The starting design was an antibody Fv directed against a bacterial ACT domain-containing protein. All structures and binding outcomes described here were computed, and none was measured.

Target sequence: MYGRTISFTLLAPSLWAVLETIAKTTSTPDMTRYAFKTGDNSGVIIEIFADKEMAGSQLDILKAVQSLNEQAMAKVTVVEGYSV

Starting design: VH: QVQLVESGGGVVRPGRSLRLSCAASGFTISPFMINWVRQAPGKGLEWVAYIFGRVDVTYYRDSVKGRFTISRDDSKNTLYLQMNSLRTEDTAVYYCARAFFWRGDDPDTIIRFDVWGLGTTVTVSS VL: DIVMTQSPLSLSVTPGEPASISCRSSQSLLNDDGYNILDWYLQKPGHSPQLLIYLASRRYSGVPDRFSGSGSGTEYTLKISRVEAEDVGVYYCMQRYELPYTFGQGTKLEIK

Predicted complex (target, then binder):
């Protein structure tokens, strides 16, 4: 298994709608996604794939958080790796 | 120079449709959050909807959800607001406004509504 | 929805005198990082709105230093240290904390 962890802090809770909409519209059987609110404007999204190649083809949430970061609407940290 | 210009307003009867345009010049519209804000005659400002660029996520206030739709034509650098099933309470001047994006390392540089168009007037009356 | 309440709704000021406009929100606009997600706009007669203050207290580029914003949580104030004729118009506070974004009712500033 291969995992992606996306940790973020949003400028305001109003920006959750961007991530929630993308999460709802990009669900696939090839990936398991968990989303956790860690504060009013912070959260963690965990995506689990069969392998690294599949992770490289499933970028919708990552692109959304990176777009927020580029617009100074979020701070984002991304970590990926294989299961142990 | 950075500019937004709205067009497409007019006078229509209730139940009809209009399509507003928001044309950008001096910047590429597609990566930005663009908001529609309206102002009824003699009234205050009311936020209507936004599109969050690059990923094209839209959000609408409840009173227009299902009737209004935002779309974008990147070849024309123009945003559209399709307004269907218009009601008399939709009568207003409609503005588009860019949430300013700042790419500096300064954490105090935060996005805000810093570019507004001149507005276009929509009148819905029988 | 977050309700934004301004007071006064109308203000008549002698040129050179100070003015103060308050804005109250129905819930806190303070985020976890300590920012207040509240902006102030001026709409001059016949014009579109223009940004004055963002994040409650930060002056937008080109706005005169006679304008200042303060407050936190649910209570915010815009102050004009010395009102000038060009300051005439309607002042709006706006929250960007929670959707839908909402404005106050506006405060009309006039010159005596």
């Amino acid at each position: 298994m291969y995992g992606r962890t996306i940790s973020f802090t949003l400028l305001a809770p109003s920006l959750w709608a961007v991530l929630e909409t993308i999460a709802k519209t990009t669900s696939t059987p090839d990936m398991t996604r968990y989303a956790f609110k860690t504060g009013d404007n912070s959260g963690v999204i965990i995506e689990i794939f069969a392998d690294k190649e599949m992770a490289g083809s499933q970028l919708d949430i990552l692109k959304a958080v990176q777009s927020l970061n580029e617009q100074a609407m979020a701070k984002v940290t991304v970590v990926e790796g294989y299961s142990v | 120079q950075v500019q937004l210009v709205e067009s497409g307003g007019g006078v229509v009867r209730p139940g009809r449709s209009l399509r507003l345009s928001c044309a950008a010049s001096g910047f590429t519209i597609s990566p930005f959050m663009i908001n529609w804000v309206r102002q009824a005659p003699g009234k205050g400002l009311e936020w209507v909807a936004y599109i969050f660029g690059r990923v094209d996520v839209t959000y609408y206030r409840d009173s227009v959800k299902g009737r209004f739709t935002i779309s974008r034509d990147d070849s024309k650098n123009t945003l559209y607001l399709q307004m269907n099933s218009l009601r008399t309470e939709d009568t207003a001047v409609y503005y588009c406004a860019r949430a300013f994006f700042w790419r500096g390392d300064d954490p105090d540089t935060i996005i805000r509504f810093d570019v507004w168009g001149l507005g276009t007037t929509v009148t819905v009356s029988s | 929805d977050i309700v934004m309440t301004q007071s006064p709704l109308s203000l008549s000021v002698t040129p050179g005198e100070p003015a103060s406009i308050s804005c109250r929100s129905s819930q806190s606009l303070l985020n976890d990082d300590g920012y207040n997600i509240l902006d102030w706009y001026l709409q001059k007669p016949g014009h579109s709105p223009q940004l004055l203050i963002y994040l409650a207290s930060r002056r937008y580029s080109g706005v005169p230093d006679r304008f200042s914003g303060s407050g936190s949580g649910t209570e915010y104030t815009l102050k004009i240290s010395r009102v000038e004729a060009e300051d005439v118009g309607v002042y709006y506070c706006m929250q960007r904390y929670e959707l839908p974004y909402t404005f106050g009712q506006g405060t009309k500033l006039e010159i005596k």

Residues were numbered sequentially along each chain, not by an antibody scheme. In CDR-H2, heavy-chain Phe52, Val55, Val57 and Tyr59 covered a largely nonpolar helical surface that included target Ala17, Val18, Ile22 and Leu68. Heavy-chain Phe101 and Ile111, in CDR-H3, met target Gln71 and Met73. The light chain lay against target Leu11 to Ser14 and the loop bearing target Asp40 and Asn41.

## Mutant 1

The mutations were heavy-chain valine 57 to tyrosine and tryptophan 102 to arginine, with light-chain tyrosine 97 to leucine and leucine 99 to valine. The valine had rested on target Val18, Thr21 and Ile22, the tryptophan had grazed target Ala72, and the light-chain pair had covered target Pro13 and Ser14. With these swapped in, the Fv ended up a far weaker predicted binder than the starting design. It could not be placed reliably, so crowding by the larger residue at heavy-chain position 57 was only one possible cause.

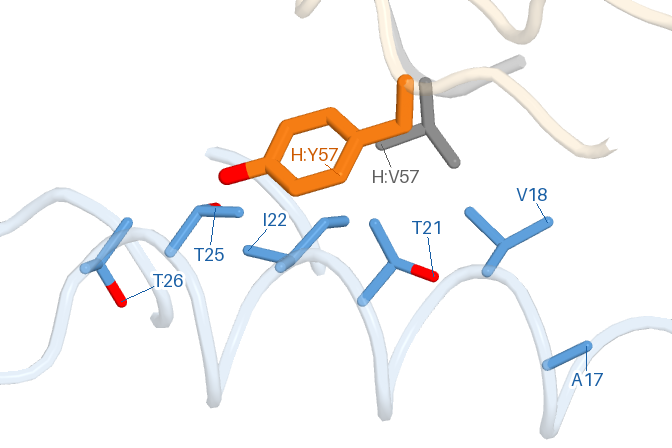
Heavy-chain valine 57 to tyrosine near target Val18, Thr21 and Ile22, with the old side chain gray, the new one orange and target residues blue. Dashes in these pictures mark polar contacts in a single prediction; the discussion ignores those that don't recur across predictions.

## Mutant 2

This mutant paired heavy-chain threonine 109 to phenylalanine with light-chain leucine 99 to phenylalanine. The threonine had brushed target Ala72, and the leucine had leaned on target Ser14. Predicted affinity declined from that of the starting design. No dependable pose emerged to show whether either ring was too bulky.

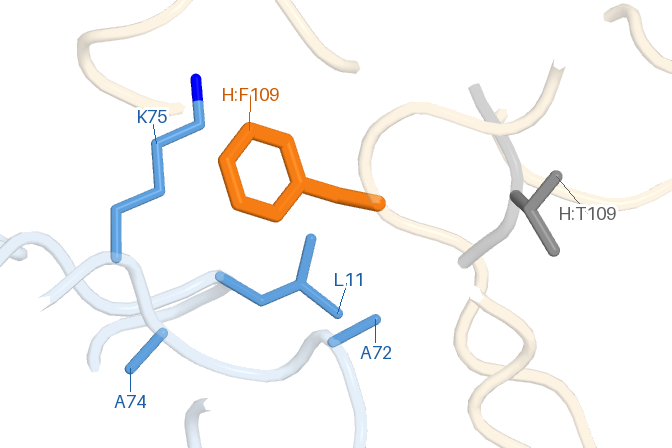
Heavy-chain threonine 109 to phenylalanine, laid onto the earlier pose, near target Leu11, Ala72 and Lys75.

## Mutant 3

Heavy-chain tyrosine 50 to leucine accompanied light-chain tyrosine 97 to phenylalanine. The first tyrosine had skimmed target Ser14, Ala17 and Val18; the second had sat on target Pro13 and shared a backbone hydrogen bond with target Ser14. Modelled binding suffered. The binding geometry was uncertain, leaving the cause open.

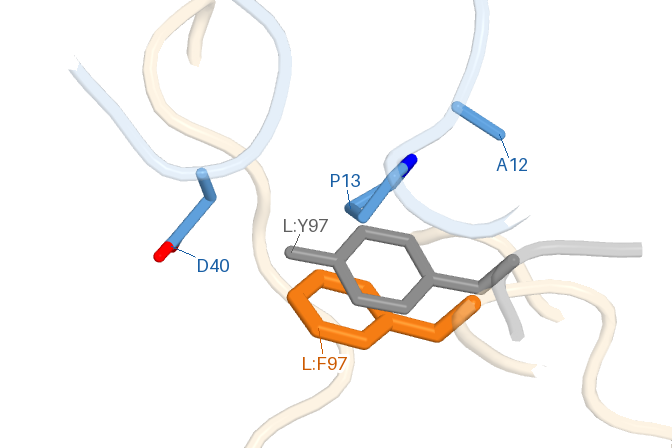
Light-chain tyrosine 97 to phenylalanine beside target Ala12, Pro13 and Asp40.

## Mutant 4

Both mutations were in the light chain: aspartate 33 to asparagine and tyrosine 101 to histidine. The aspartate had just reached target Thr9 and Asn41, while the tyrosine had hydrogen-bonded to target Ser14. The swaps gave a weaker predicted binder. The shorter histidine may have failed to reach that serine, but no reliable structure was available to check.

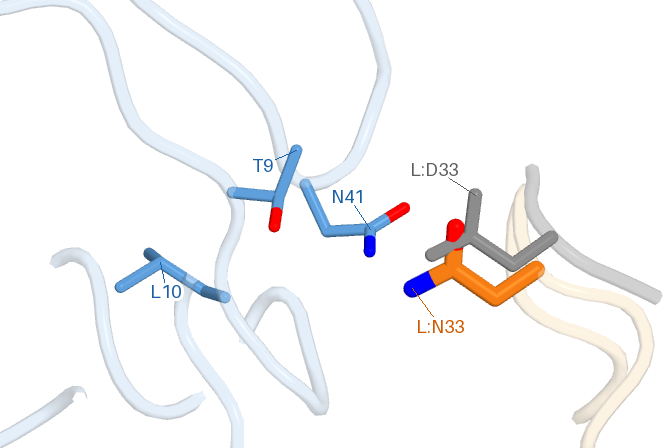
Light-chain aspartate 33 to asparagine near target Thr9, Leu10 and Asn41.

## Mutant 5

Heavy-chain isoleucine 29 to leucine, tryptophan 102 to tyrosine and threonine 109 to lysine were combined with light-chain asparagine 31 to threonine. The isoleucine had made no lasting target contact, the tryptophan and threonine had grazed target Ala72, and the asparagine had hydrogen-bonded to the backbone of target Leu11. Computed affinity improved on the starting design, and all four mutations were carried forward.

Light-chain Thr31 lay against target Asn41, heavy-chain Tyr102 lightly touched target Leu11 and Met73, and the other two new residues had no consistent partner. Elsewhere, heavy-chain Phe101 gained contact with target Leu11 and light-chain Asp32 engaged target Asp40 more fully, while heavy-chain Met33 and Phe52 lost target Met73. The gain may have come from this resettling and could not be assigned to one mutation.

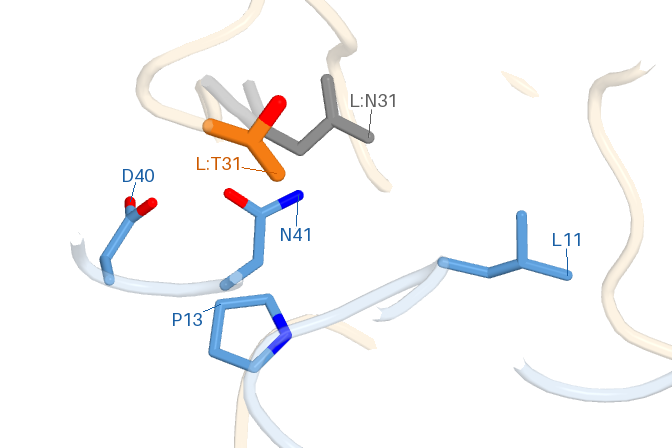
Light-chain asparagine 31 to threonine among target Leu11, Pro13, Asp40 and Asn41.

## Mutant 6

Heavy-chain valine 55 to threonine, phenylalanine 101 to leucine and tyrosine 102 to histidine joined light-chain aspartate 32 to tyrosine. On the target, the valine had contacted Ile22, Ala64 and Leu68, and the phenylalanine Leu11, Ala12 and Leu15. The tyrosine had been peripheral, and the aspartate had hydrogen-bonded to target Asp40. Predicted binding suffered relative to the best design so far.

In a shifted pose, heavy-chain Thr55 kept only target Ala64, heavy-chain Leu101 moved to target Ala72, and heavy-chain His102 disengaged. Light-chain Tyr32 lay on target Gly39 and Asn41. Reduced nonpolar packing and lost hydrogen bonds were both plausible causes.

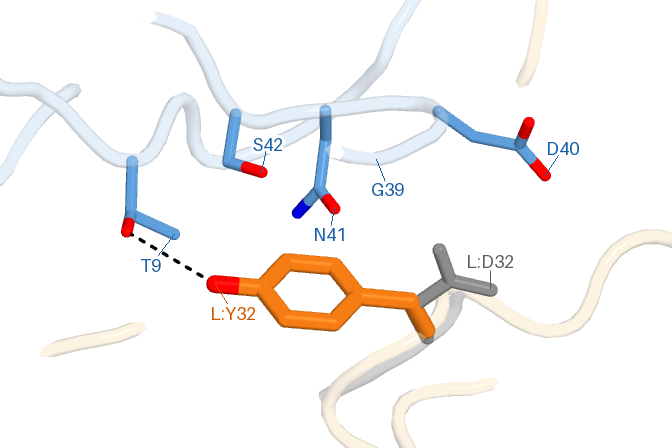
Light-chain aspartate 32 to tyrosine near target Gly39, Asp40 and Asn41.

## Mutant 7

This mutant carried heavy-chain proline 31 to asparagine, phenylalanine 101 to tryptophan and arginine 103 to tyrosine, plus light-chain aspartate 33 to valine. The proline backbone, arginine and aspartate had hydrogen-bonded to target Gln71, Leu10 and Asn41, respectively, and the phenylalanine had covered target Leu11, Ala12 and Leu15. With these in place, the Fv was expected to bind more weakly. Its position on the target was unresolved, so contacts offered no explanation.

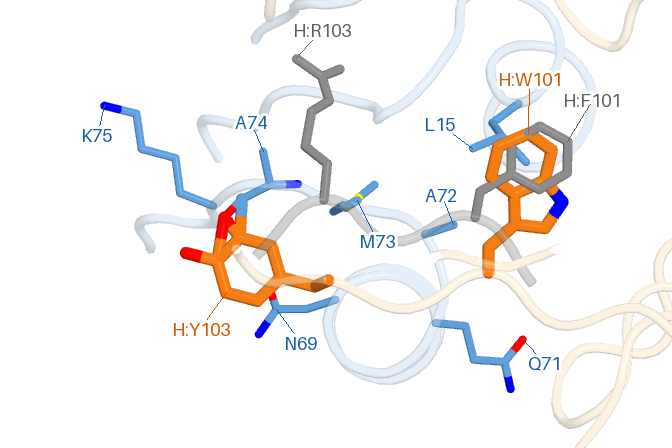
Heavy-chain phenylalanine 101 to tryptophan and arginine 103 to tyrosine near target Leu15, Ala72 and Met73.

## Mutant 8

The heavy chain received arginine 54 to glutamate, phenylalanine 100 to tyrosine, proline 107 to glycine and lysine 109 to glutamine. The arginine had lain against target Ser67 and Gln71 and the phenylalanine against target Gln71; the others had no stable contact. Predicted affinity fell below that of the best design so far.

Heavy-chain Glu54 only skimmed the arginine's former partners, and heavy-chain Tyr100 and Gly107 had no regular contact. Heavy-chain Gln109 reached target Leu11 and Ala72, but light-chain Asp32 lost a hydrogen bond to target Asp40. The losses perhaps outweighed the new packing.

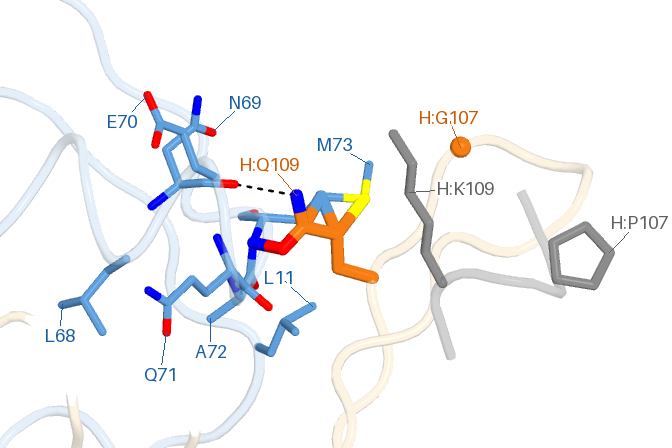
Heavy-chain lysine 109 to glutamine and proline 107 to glycine near target Leu11, Gln71 and Ala72, with the old binder laid onto the new pose.

## Mutant 9

Heavy-chain phenylalanine 101 to valine was paired with heavy-chain arginine 103 to tryptophan. The phenylalanine had spanned target Leu11, Ala12 and Leu15, and the arginine had engaged target Leu10 and Leu11. For this pair, computed binding worsened.

Heavy-chain Trp103 contacted target Leu11, Ala72 and Lys75, with a backbone hydrogen bond to that alanine, whereas heavy-chain Val101 retained only target Leu11. The smaller valine may have left the patch underfilled, although the mutations were not separated.

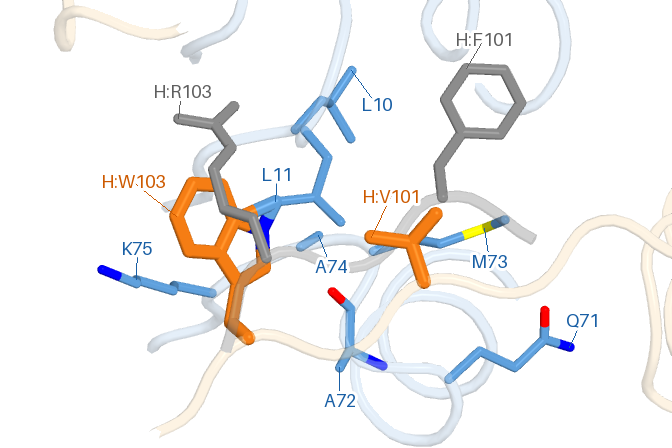
Heavy-chain arginine 103 to tryptophan and phenylalanine 101 to valine near target Leu11, Ala72 and Lys75.

## Mutant 10

Heavy-chain valine 55 to tyrosine, arginine 103 to isoleucine and lysine 109 to arginine came with light-chain isoleucine 37 to lysine. On the target, the valine had touched Ile22, Ala64 and Leu68, the arginine Leu10 and Leu11, and the isoleucine Ala12; the lysine had no settled partner. These swaps produced a far weaker predicted binder. No trustworthy pose was obtained, but crowding at the helices or burial of a charge beside target Ala12 could have contributed.

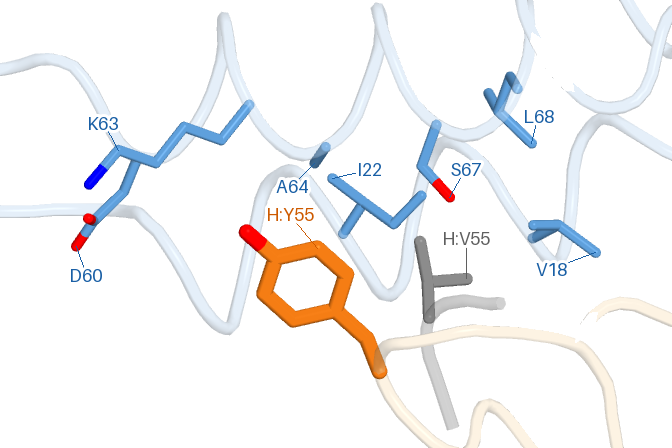
Heavy-chain valine 55 to tyrosine among target Ile22, Ala64, Ser67 and Leu68.

## Mutant 11

The sole mutation was light-chain aspartate 32 to histidine. Despite their like charges, the aspartate had nestled against target Asp40, with hydrogen bonds involving each residue's backbone. Modelled affinity declined from the best design so far.

The histidine hydrogen-bonded to target Asp40 and Asn41 and touched target Gly39 and Ser42. Removing the apparent repulsion brought no net benefit, and the contacts did not explain why.

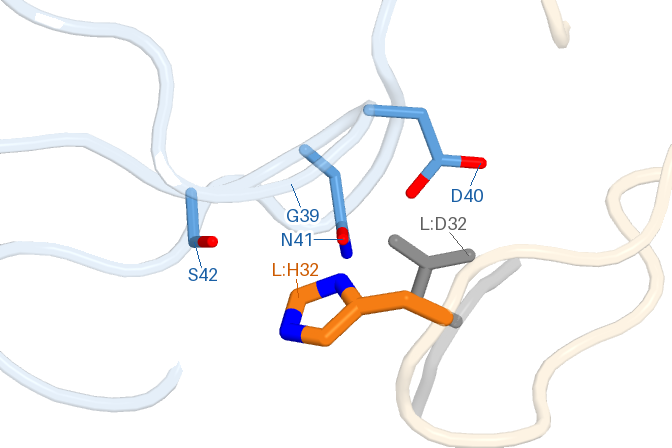
Light-chain aspartate 32 to histidine beside target Gly39, Asp40, Asn41 and Ser42.

## Mutant 12

Light-chain tyrosine 97 to serine was tested alone. The tyrosine had rested on target Pro13, hydrogen-bonded to target Asp40 and paired its backbone with that of target Ser14. Predicted binding suffered greatly. Although the complex could not be modelled with confidence, serine was probably too short to cover the proline or reach the aspartate.

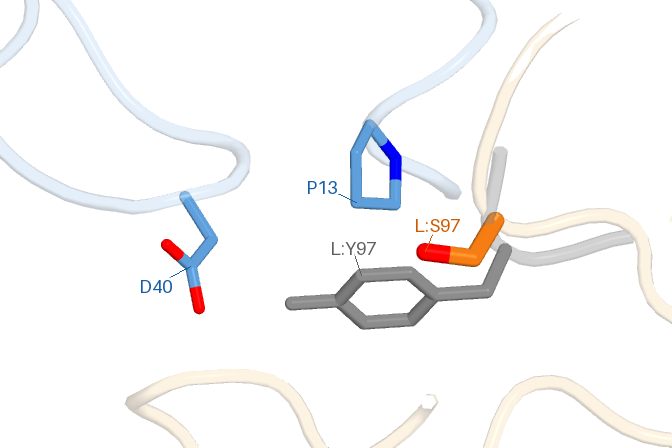
Light-chain tyrosine 97 to serine beside target Pro13 and Asp40.

## Mutant 13

Light-chain aspartate 32 to tyrosine, previously part of mutant 6, now alone replaced the residue that had hydrogen-bonded to target Asp40. The Fv ended up a weaker predicted binder.

The tyrosine's backbone bonded to target Asp40 and Asn41, but the side-chain bond to the target backbone was gone. Together with the histidine result, this suggested that a compact aspartate suited the loop better than a ring.

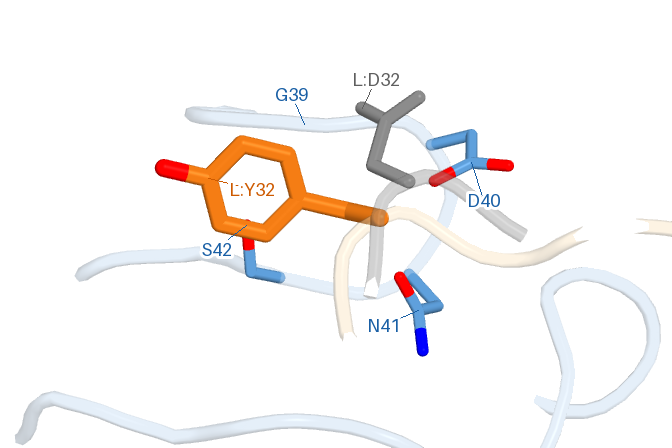
Light-chain aspartate 32 to tyrosine beside target Gly39, Asp40, Asn41 and Ser42.

## Mutant 14

Heavy-chain proline 31 to leucine altered a residue whose backbone had hydrogen-bonded to target Gln71. Computed affinity showed no clear departure from the best design so far, and the proline was kept. Leucine preserved the bond, which did not involve the side chain and so probably explained the tolerance, although heavy-chain Phe101 lost contact with target Leu11.

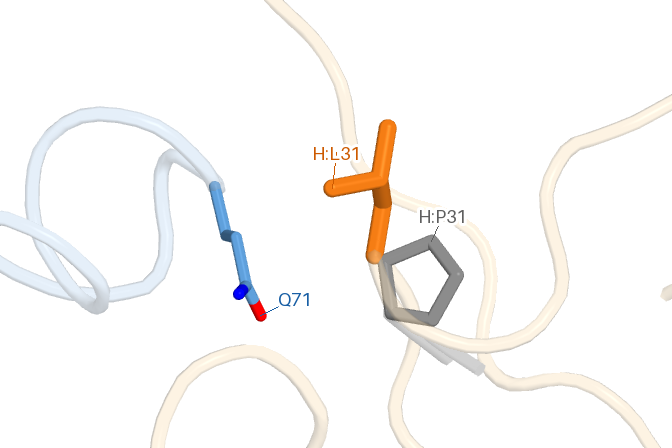
Heavy-chain proline 31 to leucine next to target Gln71.

## Mutant 15

Heavy-chain arginine 103 to tryptophan was combined with light-chain arginine 96 to leucine. The heavy-chain arginine had bonded to the backbone of target Leu10 and leaned on target Leu11, while the light-chain arginine's backbone had bonded to target Ser14. Predicted binding improved, and both mutations were carried forward.

Heavy-chain Trp103 spread across target Thr9, Leu10, Leu11 and Lys75 and formed a backbone hydrogen bond with target Ala72. Light-chain Leu96 only brushed target Ala12 and Ser14. Heavy-chain Phe52 and Phe101 gained target Met73, as some contacts with target Ser67 and Gln71 disappeared. The broad indole plausibly suited these strands, but it had also appeared in the less favorable mutant 9, and neither mutation was tested alone.

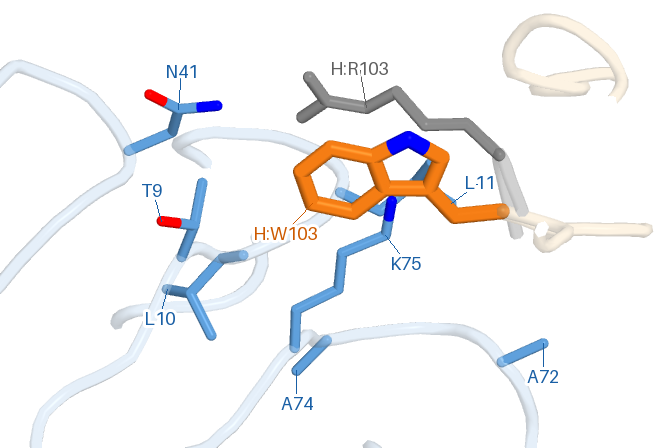
Heavy-chain arginine 103 to tryptophan among target Thr9, Leu10, Leu11, Ala72 and Lys75.

## Mutant 16

Heavy-chain valine 55 to leucine changed a residue that by then lay against only target Ile22. The swap gave a stronger predicted binder and was retained.

Leucine reached target Ala64 and Ser67 as well as Ile22, although heavy-chain Arg54 lost target Gln71. Its slightly longer nonpolar side chain probably bridged the two helices more completely.

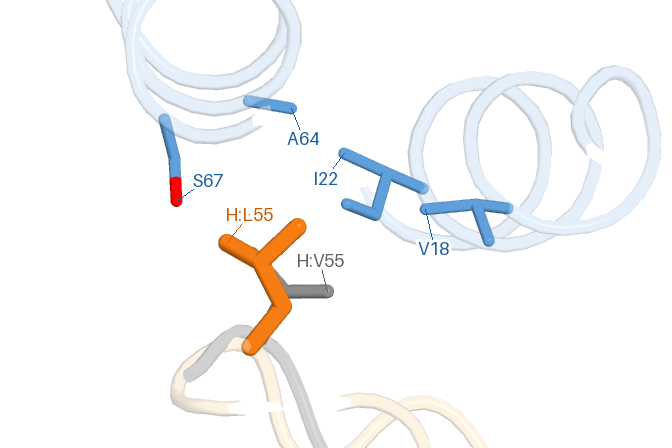
Heavy-chain valine 55 to leucine among target Val18, Ile22, Ala64 and Ser67.

## Mutant 17

Light-chain isoleucine 37 to histidine replaced a side chain that had sat on target Ala12. Predicted affinity dropped steeply from the best design so far.

The histidine touched target Ala12 and Pro13, but CDR-H3 contacts rearranged. Despite some new packing, heavy-chain Trp103 lost its backbone bond to target Ala72, heavy-chain Tyr102 left that alanine, and heavy-chain Phe101 lost target Leu15. A polar ring at this nonpolar site may have unsettled the neighboring loop.

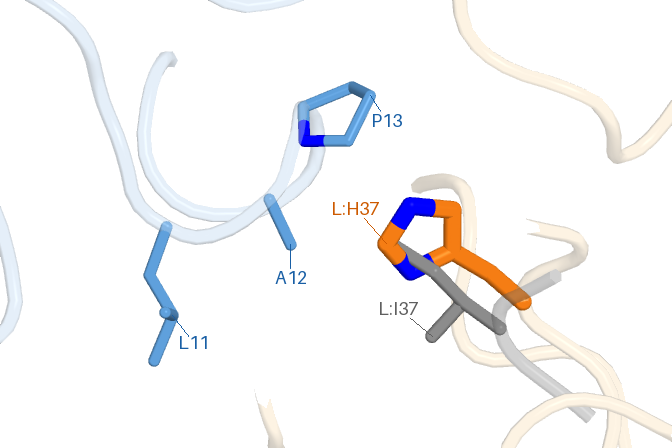
Light-chain isoleucine 37 to histidine near target Leu11, Ala12 and Pro13.

## Final design and target preferences

Mutant 16 was the best overall and was predicted to bind far better than the starting design, with moderate confidence in its modelled interface. It carried heavy-chain Leu29, Leu55, Tyr102, Trp103 and Lys109, and light-chain Thr31 and Leu96.

Final design: VH: QVQLVESGGGVVRPGRSLRLSCAASGFTLSPFMINWVRQAPGKGLEWVAYIFGRLDVTYYRDSVKGRFTISRDDSKNTLYLQMNSLRTEDTAVYYCARAFFYWGDDPDKIIRFDVWGLGTTVTVSS VL: DIVMTQSPLSLSVTPGEPASISCRSSQSLLTDDGYNILDWYLQKPGHSPQLLIYLASRRYSGVPDRFSGSGSGTEYTLKISRVEAEDVGVYYCMQLYELPYTFGQGTKLEIK

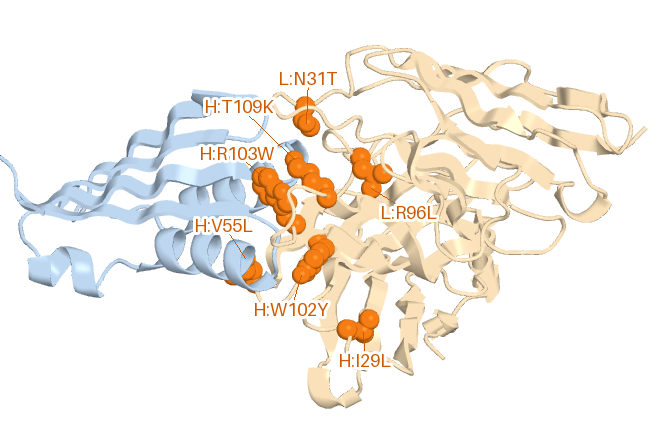
The whole final complex, with the target pale blue, the binder pale orange and side chains that differ from the start as orange spheres.

The predictions favored nonpolar coverage of the target helices by heavy-chain Phe52, Leu55, Val57 and Tyr59, with Leu55 the only gain traced to a single mutation. They also favored designs with large aromatics at heavy-chain positions 101 and 103 around target Leu11, though that evidence came from combined mutations. In the light chain, they preferred aliphatic Ile37 on target Ala12, compact Asp32 at target Asp40, and Tyr97 spanning target Pro13 and Asp40, while Tyr101 kept its hydrogen bond to target Ser14.

The changes most clearly disfavored in the predictions were in the light chain: histidine at position 37, serine at 97, and histidine or tyrosine at 32. Tyrosine at heavy-chain position 55 or 57 and replacement of heavy-chain Phe101 also looked worth avoiding, although none was tested alone.